Engineer: The target is an ArsR family transcriptional regulator from a Candidatus Diapherotrites archaeon: MKQIPNSLFVEFLGDYPLIRVLDFLIENRIFDYSKKDICKYADVSWNTLEDFWDGLEKNGLVTHTRKVGKANMYKLNTANPMANQLIELDKALMKQAMDKLDEHEKVKIVARSH

The starting binder is an antibody Fv: VH: DVQLQESGPSLVKPSQTLSLTCSVTGDSLSLFGVSWIRKFPGNRLEYMGYVILFGFTLYNPSLKSRISITRDTSKNQYYLDLNSVTTEDTATYYCANNNLDYWGQGTLVTVSA VL: DIVLTQSPATLSVTPGNSVSLSCRASQSVRSSLHWYQQKSHESPRLLIKYASTLESGIPSRFRGRGRGTRFRLSINSVETEDFGMYFCQQRSSDHPTFGGGTKLEIK

In silico complex, binder last:
């Protein structure tokens, strides 16, 4: 489908590999993923992921969950306050965008009710 | 809105470390990070790397052994260090926001004995 | 690295005529391809983001198209202020890279 970034998180922070990985993990924080899956879904090369992955682990932004075959699985560490601040930023950006649309939609709804 | 300003020496000797500062004024930009880009004589642009968020970095592989990009959030300042420079590092150096839509004015650094 | 190849290296045009600049990527960058203008003694200026989205404040005579590996920037009815360097830049799966540039000059 279309490749233009649709996430407000990426548009606000910049369309960079690190930000695409964080955006993916925030959006999909209920599940865990292998590094291979993260590269695929965040559109990041393996070498680029390896450039910052150790930093994500060391700072506690991601956590190891389990091993599936030979693959280690990871997810966003929602116990980490910095991860929670990123989630709250994402929510705030979506709320701001939805508030702008809601003003437009509220006008439509009122017109239909008449 | 936001303004970025590069500062540092205009002349550096070979084998030394090139150190530049990017000072940021205006809302929000200081919370997220900056990129460094340089323009060589002959008008070739090279993306050097960034520092963003909690100090995470990404560096151009050709520079990875020599480059360090850091920040001081209390001063709204970002720093570029490039080690072991040669005359081929002579360029105009820019800092920019993460979306690369706000750029500093650039600072020419000449590497010469 | 994703290599961006721009052509032609130099393009001479009489004001009022239209031009088209090419950017080819060594591998797919999908739509994460952006165009910058840089005039003498100025910083780069973003013209087009995501292949075809015109940046706020940029005249409508500028148009971008393409995706994948082949991209073009068109300028309809070139004006005297349009002369300078034009760069494509990608921000897909690797670190950003720039093309070598096209110099747009007066004929």
């Amino acid at each position: 489908m279309k490749q233009i970034p649709n996430s407000l998180f990426v548009e606000f922070l910049g369309d960079y590999p690190l930000i695409r990985v964080l955006d993916f993990l925030i959006e999909n924080r209920i599940f865990d993923y292998s590094k291979k899956d993260i590269c695929k879904y965040a559109d990041v090369s393996w070498n680029t992921l390896e450039d910052f992955w150790d930093g994500l682990e060391k700072n506690g932004l991601v956590t190891h969950t389990r091993k599936v075959g030979k693959a280690n699985m990871y997810k966003l560490n929602t116990a980490n306050p910095m991860a929670n601040q990123l989630i709250e930023l994402d929510k705030a950006l979506m709320k701001q965008a939805m508030d702008k649309l809601d003003e437009h939609e509220k006008v439509k709804i009122v017109a239909r009710s008449h | 809105d936001v303004q970025l300003q590069e500062s540092g020496p205009s002349l550096v000797k070979p084998s030394q470390t090139l150190s530049l500062t990017c000072s940021v004024t205006g809302d929000s930009l200081s919370l997220f990070g900056v990129s460094w880009i340089r323009k060589f004589p002959g008008n070739r642009l090279e993306y050097m790397g960034y520092v963003i968020l909690f100090g995470f970095t990404l560096y151009n592989p050709s520079l990875k052994s020599r480059i360090s990009i850091t920040r001081d959030t209390s001063k709204n300042q970002y720093y570029l260090d490039l080690n072991s420079v040669t005359t081929e590092d002579t360029a105009t150096y820019y800092c920019a926001n993460n979306n690369l839509d706000y750029w500093g004015q650039g600072t020419l650094v000449t590497v010469s004995a | 690295d994703i290599v961006l190849t721009q052509s032609p290296a130099t393009l001479s045009v009489t004001p009022g005529n239209s031009v088209s600049l090419s950017c080819r990527a060594s591998q797919s960058v999908r739509s994460s391809l952006h165009w910058y203008q840089q005039k003498s003694h100025e910083s780069p200026r973003l013209l087009i983001k995501y292949a075809s989205t015109l940046e706020s404040g940029i005249p409508s005579r500028f148009r971008g198209r393409g995706r994948g590996t082949r991209f073009r920037l068109s300028i309809n009815s070139v004006e005297t202020e349009d002369f300078g360097m034009y760069f494509c830049q990608q921000r897909s799966s690797d670190h950003p890279t720039f093309g070598g540039g096209t110099k747009l000059e007066i004929k």

Where do they meet?

Analyst: Numbering is sequential along each chain; antibody residues are marked heavy or light, and the rest are the target's. Heavy CDR-H2 covers a hydrophobic helical patch including L13, L18, I19 and L86. Both chains surround Y16, heavy CDR-H3 hydrogen-bonds to nearby backbone, and light CDR-L3 reaches R20, S45 and T48. All structures and outcomes here are predictions, with no measured affinities behind them.

Engineer: What does heavy N98R do?

Analyst: This CDR-H3 asparagine rests against L13 and hydrogen-bonds to its backbone, while its own backbone bonds to Y16. With arginine, predicted affinity decreases sharply. No reliable pose emerges, perhaps because the long, charged side chain cannot fit so near the target backbone.

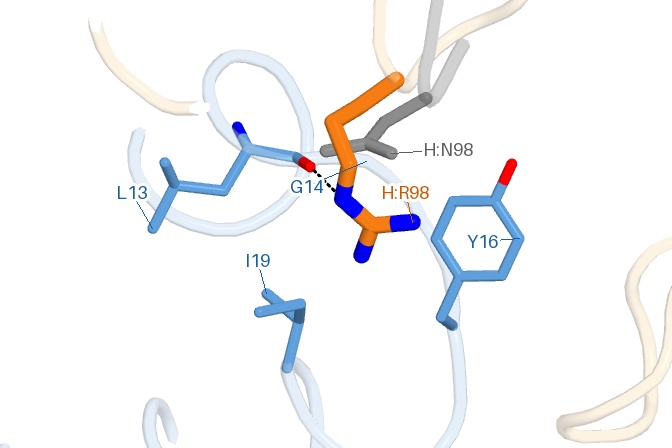
Heavy N98R near L13, G14, Y16 and I19, with the old side chain gray, the new one orange and target residues blue. Dashes in these pictures mark polar contacts in a single prediction; the description keeps to bonds found in a majority of the models.

Engineer: And heavy Y50Q with light Y50L?

Analyst: The heavy CDR-H2 tyrosine lies against Y16, and the light CDR-L2 tyrosine grazes D15. This variant is expected to be a much weaker binder. It cannot be placed confidently, and either lost ring could be responsible.

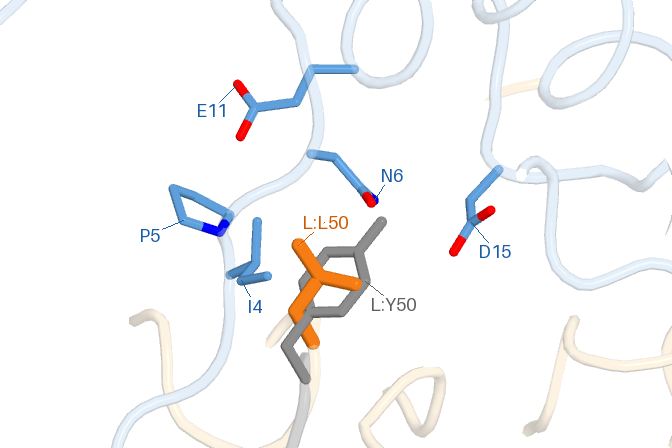
Light Y50L beside N6, E11 and D15.

Engineer: What about heavy F56W with light S31D?

Analyst: Heavy F56 in CDR-H2 contacts L18, G55, L56, N59 and L61; light S31 in CDR-L1 touches Q3. The pair is inferior by the score. Tryptophan trades G55 and N59 for L22 and M82, aspartate hydrogen-bonds to Q3, and light D94 loses its bond to S45. The larger ring may seat differently, but the effects cannot be separated.

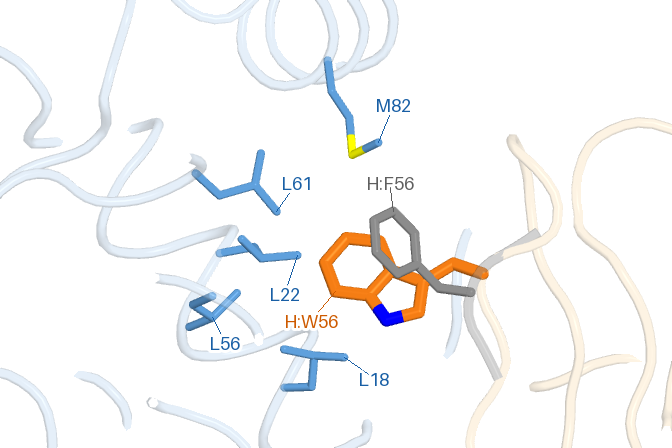
Heavy F56W among L18, L22, L56, L61 and M82, with the old binder superimposed on the new pose.

Engineer: How does light S32Y fare?

Analyst: This CDR-L1 serine only brushes Q3 and D15. Predicted affinity increases, and the variant becomes the parent sequence. Tyrosine lies against R20 and D43 and hydrogen-bonds to D43, probably spanning a gap that serine cannot. The pose shifts: heavy Y47 bonds to Y16 and heavy N99 to the D15 backbone, while heavy I52 and heavy L53 give up hydrophobic contacts.

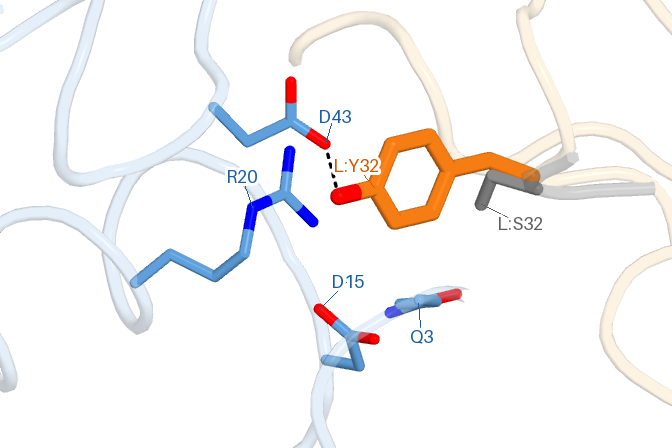
Light S32Y with Q3, D15, R20 and D43, the old binder superimposed on the new pose.

Engineer: What happens with light P96H?

Analyst: The CDR-L3 proline sits against Y16. Histidine is far inferior by the score. It still touches Y16, but light R91 no longer does, and light D94 moves from D51 toward P17. A polar ring may suit this spot poorly, though the contacts do not explain so large a drop.

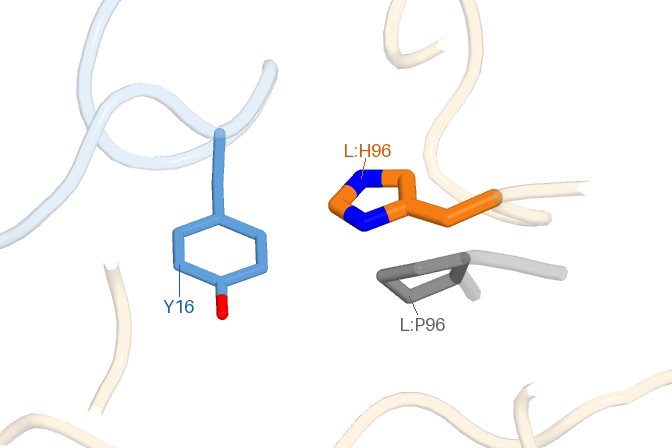
Light P96H next to Y16.

Engineer: And light S92F together with light D94W?

Analyst: In CDR-L3, the serine skims P17 and T48, while the aspartate sits against D51, another negative charge. The variant is expected to be a stronger binder, so both mutations join the parent sequence. Phenylalanine meets S45, and tryptophan covers D51 and F52. Relieving repulsion and burying more surface could both help; neither mutation can be credited alone.

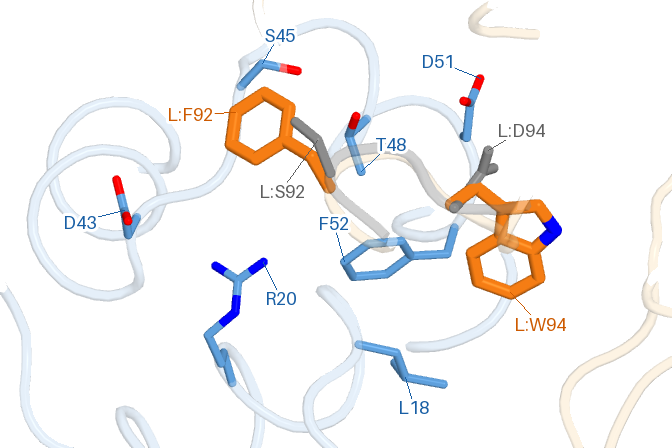
Light S92F and light D94W near S45, T48, D51 and F52.

Engineer: What about heavy N98K with light R91M?

Analyst: Heavy N98 touches L13 and bonds through its backbone to Y16, which light R91 in CDR-L3 also contacts. Predicted affinity decreases. Both Y16 contacts survive and lysine spreads over F12, L13 and G14, but heavy N99 loses its bond to the E11 backbone. As with arginine, a long side chain may disturb CDR-H3, although methionine could contribute.

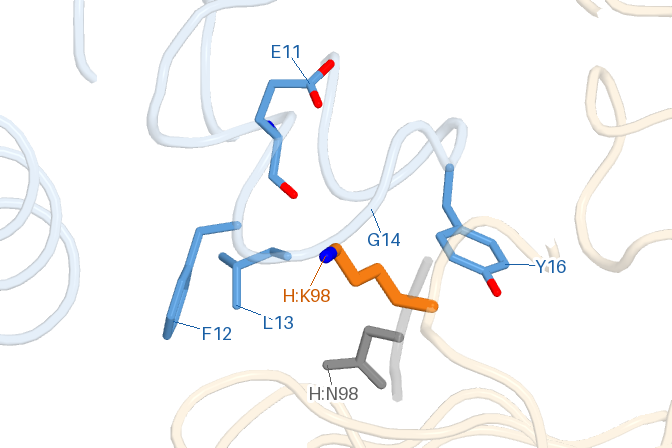
Heavy N98K alongside E11, F12, L13, G14 and Y16.

Engineer: What comes of heavy I52P with light Y32S?

Analyst: Heavy I52 in CDR-H2 touches L13; light Y32 contacts D15 and R20 and bonds to D43. A much weaker binder is predicted, with no dependable pose. Removing the tyrosine plausibly costs an anchor, and proline may also distort CDR-H2.

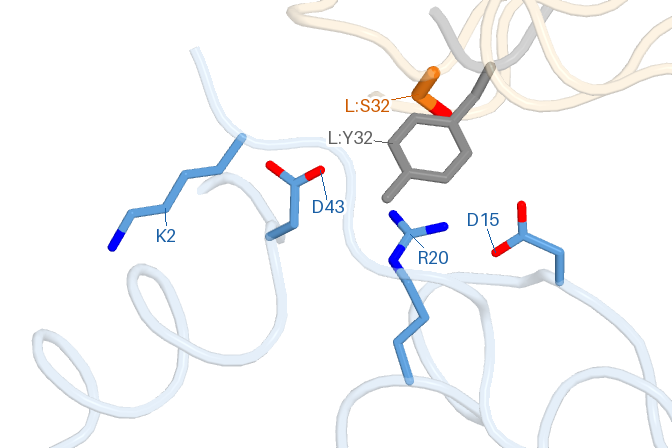
Light Y32S near K2, D15, R20 and D43.

Engineer: And heavy Y50P?

Analyst: That tyrosine rests against Y16. Proline is superior by the score and enters the parent sequence. It keeps the Y16 contact, while heavy L53 reaches Y16, heavy F54 reaches L13, and heavy F32 forms a backbone-to-backbone hydrogen bond with F12. Some contacts go, including light W94 with D51, but the compact ring may let the heavy loops settle closer.

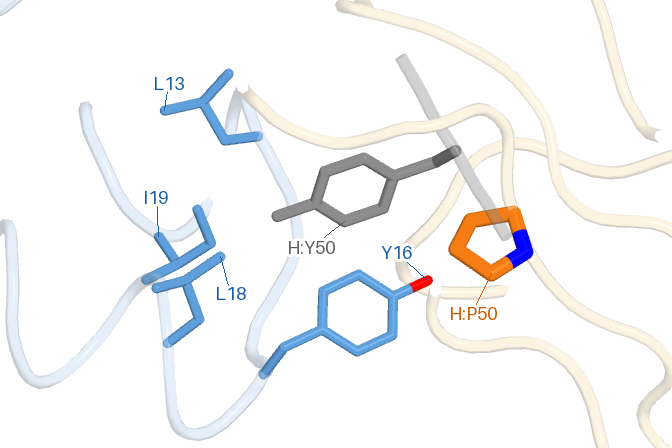
Heavy Y50P with L13, Y16, L18 and I19.

Engineer: How about light Y50T?

Analyst: This tyrosine now lies against Q3 and hydrogen-bonds to N6 and D15. Predicted affinity decreases steeply. Threonine only grazes Q3 and D15, apparently too short to put its hydroxyl in the same place. Heavy S35 and heavy Y47 also lose their bonds to Y16.

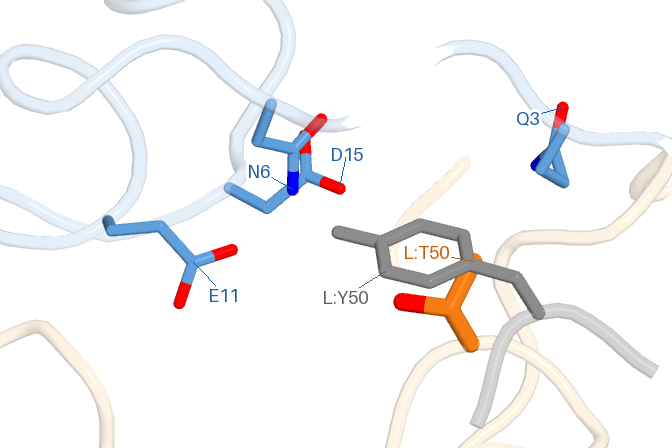
Light Y50T beside Q3, N6, E11 and D15.

Engineer: What do heavy D27Q and heavy L31I do together?

Analyst: These CDR-H1 residues make only glancing contact, with K100 and F12 respectively. The variant is inferior by the score. Glutamine finds no steady partner, isoleucine brushes L89, and heavy F32 loses its backbone bond to F12. Heavy Y47 and heavy P50 also lose Y16 interactions, suggesting that peripheral mutations can unsettle the center.

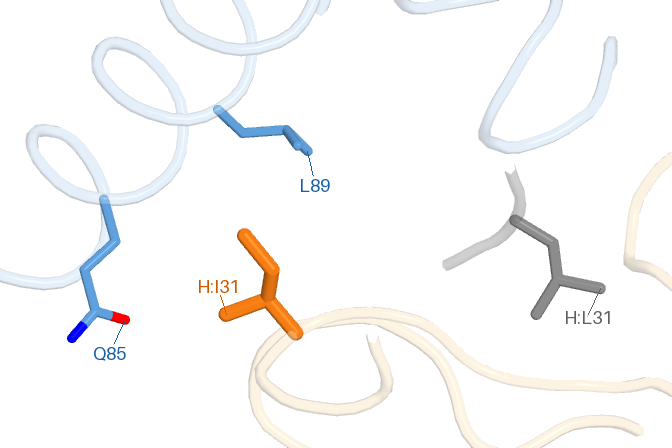
Heavy L31I near Q85 and L89, with the old binder superimposed on the new pose.

Engineer: And heavy F54V?

Analyst: This CDR-H2 ring nestles among L13, I19, L22 and L86. With valine, the antibody is expected to be a weaker binder. The new side chain just reaches M82, so hydrophobicity without enough size seems insufficient here.

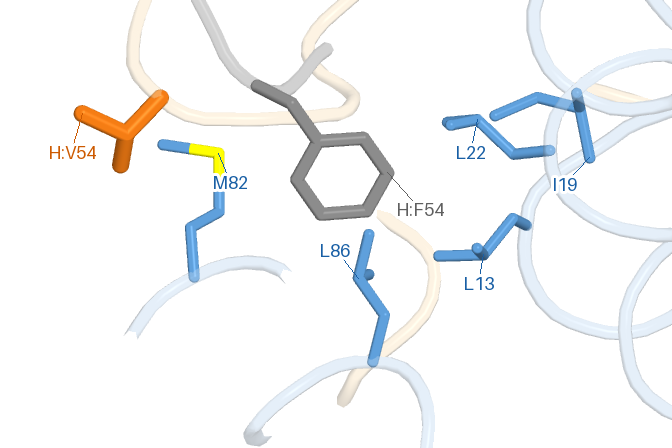
Heavy F54V among L13, I19, L22, M82 and L86.

Engineer: What happens with heavy N99Y?

Analyst: The CDR-H3 asparagine touches G14 and hydrogen-bonds to the backbones of E11 and D15. There is a large decrease in predicted affinity. Tyrosine leans on E11 but makes neither bond, suggesting that this stretch of backbone needs a compact polar partner.

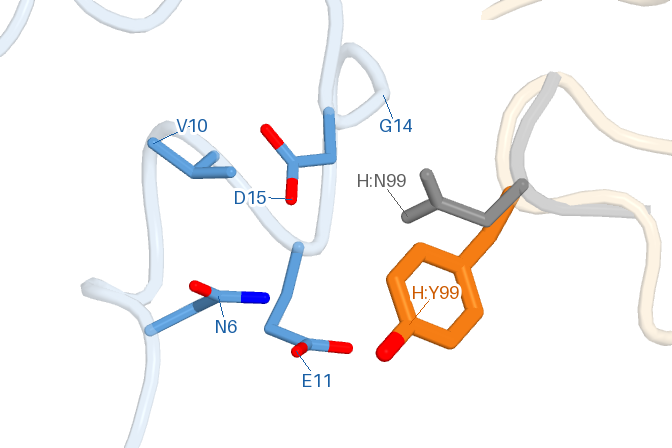
Heavy N99Y near E11, G14 and D15.

Engineer: What about heavy F54Q with light S93D?

Analyst: Heavy F54 occupies its hydrophobic patch, while light S93 in CDR-L3 skims P17 and T48. The combination is far inferior by the score. Glutamine merely brushes M82; aspartate bonds to T48 but sits near negatively charged D51. Lost packing and charge repulsion may add together.

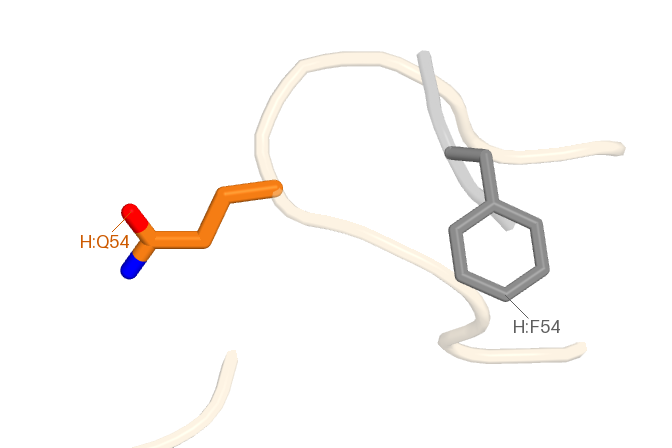
Heavy F54Q, with the old binder superimposed on the new pose.

Engineer: How does light P96L fare?

Analyst: The proline still contacts Y16. Predicted affinity is essentially unchanged, and the parent sequence keeps proline. Leucine also touches Y16, while light R91 shifts from Y16 to D15. This position may tolerate aliphatic side chains better than histidine, although the two variants have different parent sequences.

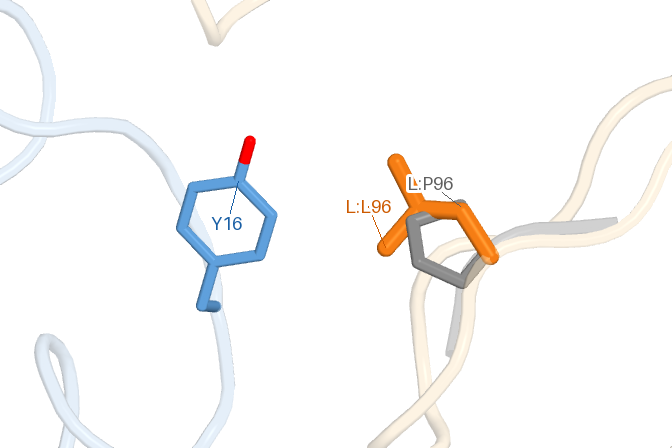
Light P96L next to Y16.

Engineer: And light Y32S alone?

Analyst: The tyrosine contacts D15, R20 and D43, hydrogen-bonding to D43. Restoring serine is expected to give a much weaker binder. No convincing pose remains, which supports the tyrosine's role as an anchor in this parent sequence.

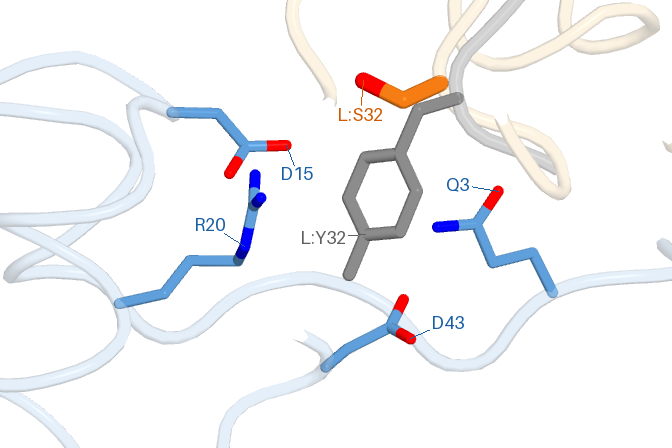
Light Y32S with Q3, D15, R20 and D43.

Engineer: Which design is best overall?

Analyst: The one carrying heavy Y50P, light S32Y, light S92F and light D94W. Its interface is confidently modelled, and its predicted affinity is far above the starting design's: VH: DVQLQESGPSLVKPSQTLSLTCSVTGDSLSLFGVSWIRKFPGNRLEYMGPVILFGFTLYNPSLKSRISITRDTSKNQYYLDLNSVTTEDTATYYCANNNLDYWGQGTLVTVSA VL: DIVLTQSPATLSVTPGNSVSLSCRASQSVRSYLHWYQQKSHESPRLLIKYASTLESGIPSRFRGRGRGTRFRLSINSVETEDFGMYFCQQRFSWHPTFGGGTKLEIK

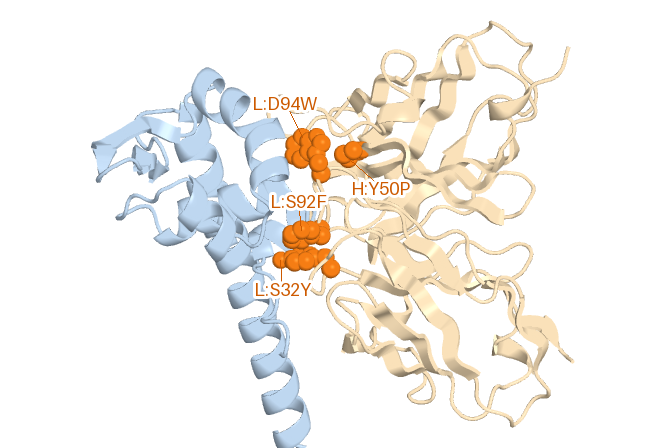
The final complex, with the target pale blue, the binder pale orange and side chains that differ from the start as orange spheres.

Engineer: So what does this target want from a binder?

Analyst: The predictions favor enclosing Y16, with hydrogen bonds from heavy S35 and heavy Y47, proline at heavy 50, and proline or leucine at light 96. They favor asparagines at heavy 98 and 99 for the backbone from E11 to D15, and phenylalanines at heavy 54 and 56 for the hydrophobic helices. Tyrosines at light 32 and 50 supply both reach and hydrogen bonding, toward D43 and toward N6 and D15 respectively. An aromatic pair at light 92 and 94 covers V44, S45, L18 and F52.

They disfavor bulky replacements for the CDR-H3 asparagines, shrinking heavy F54 or either of those light tyrosines, and histidine at light 96. Negative charge near D51 also looks worth avoiding, though that inference rests on paired mutations.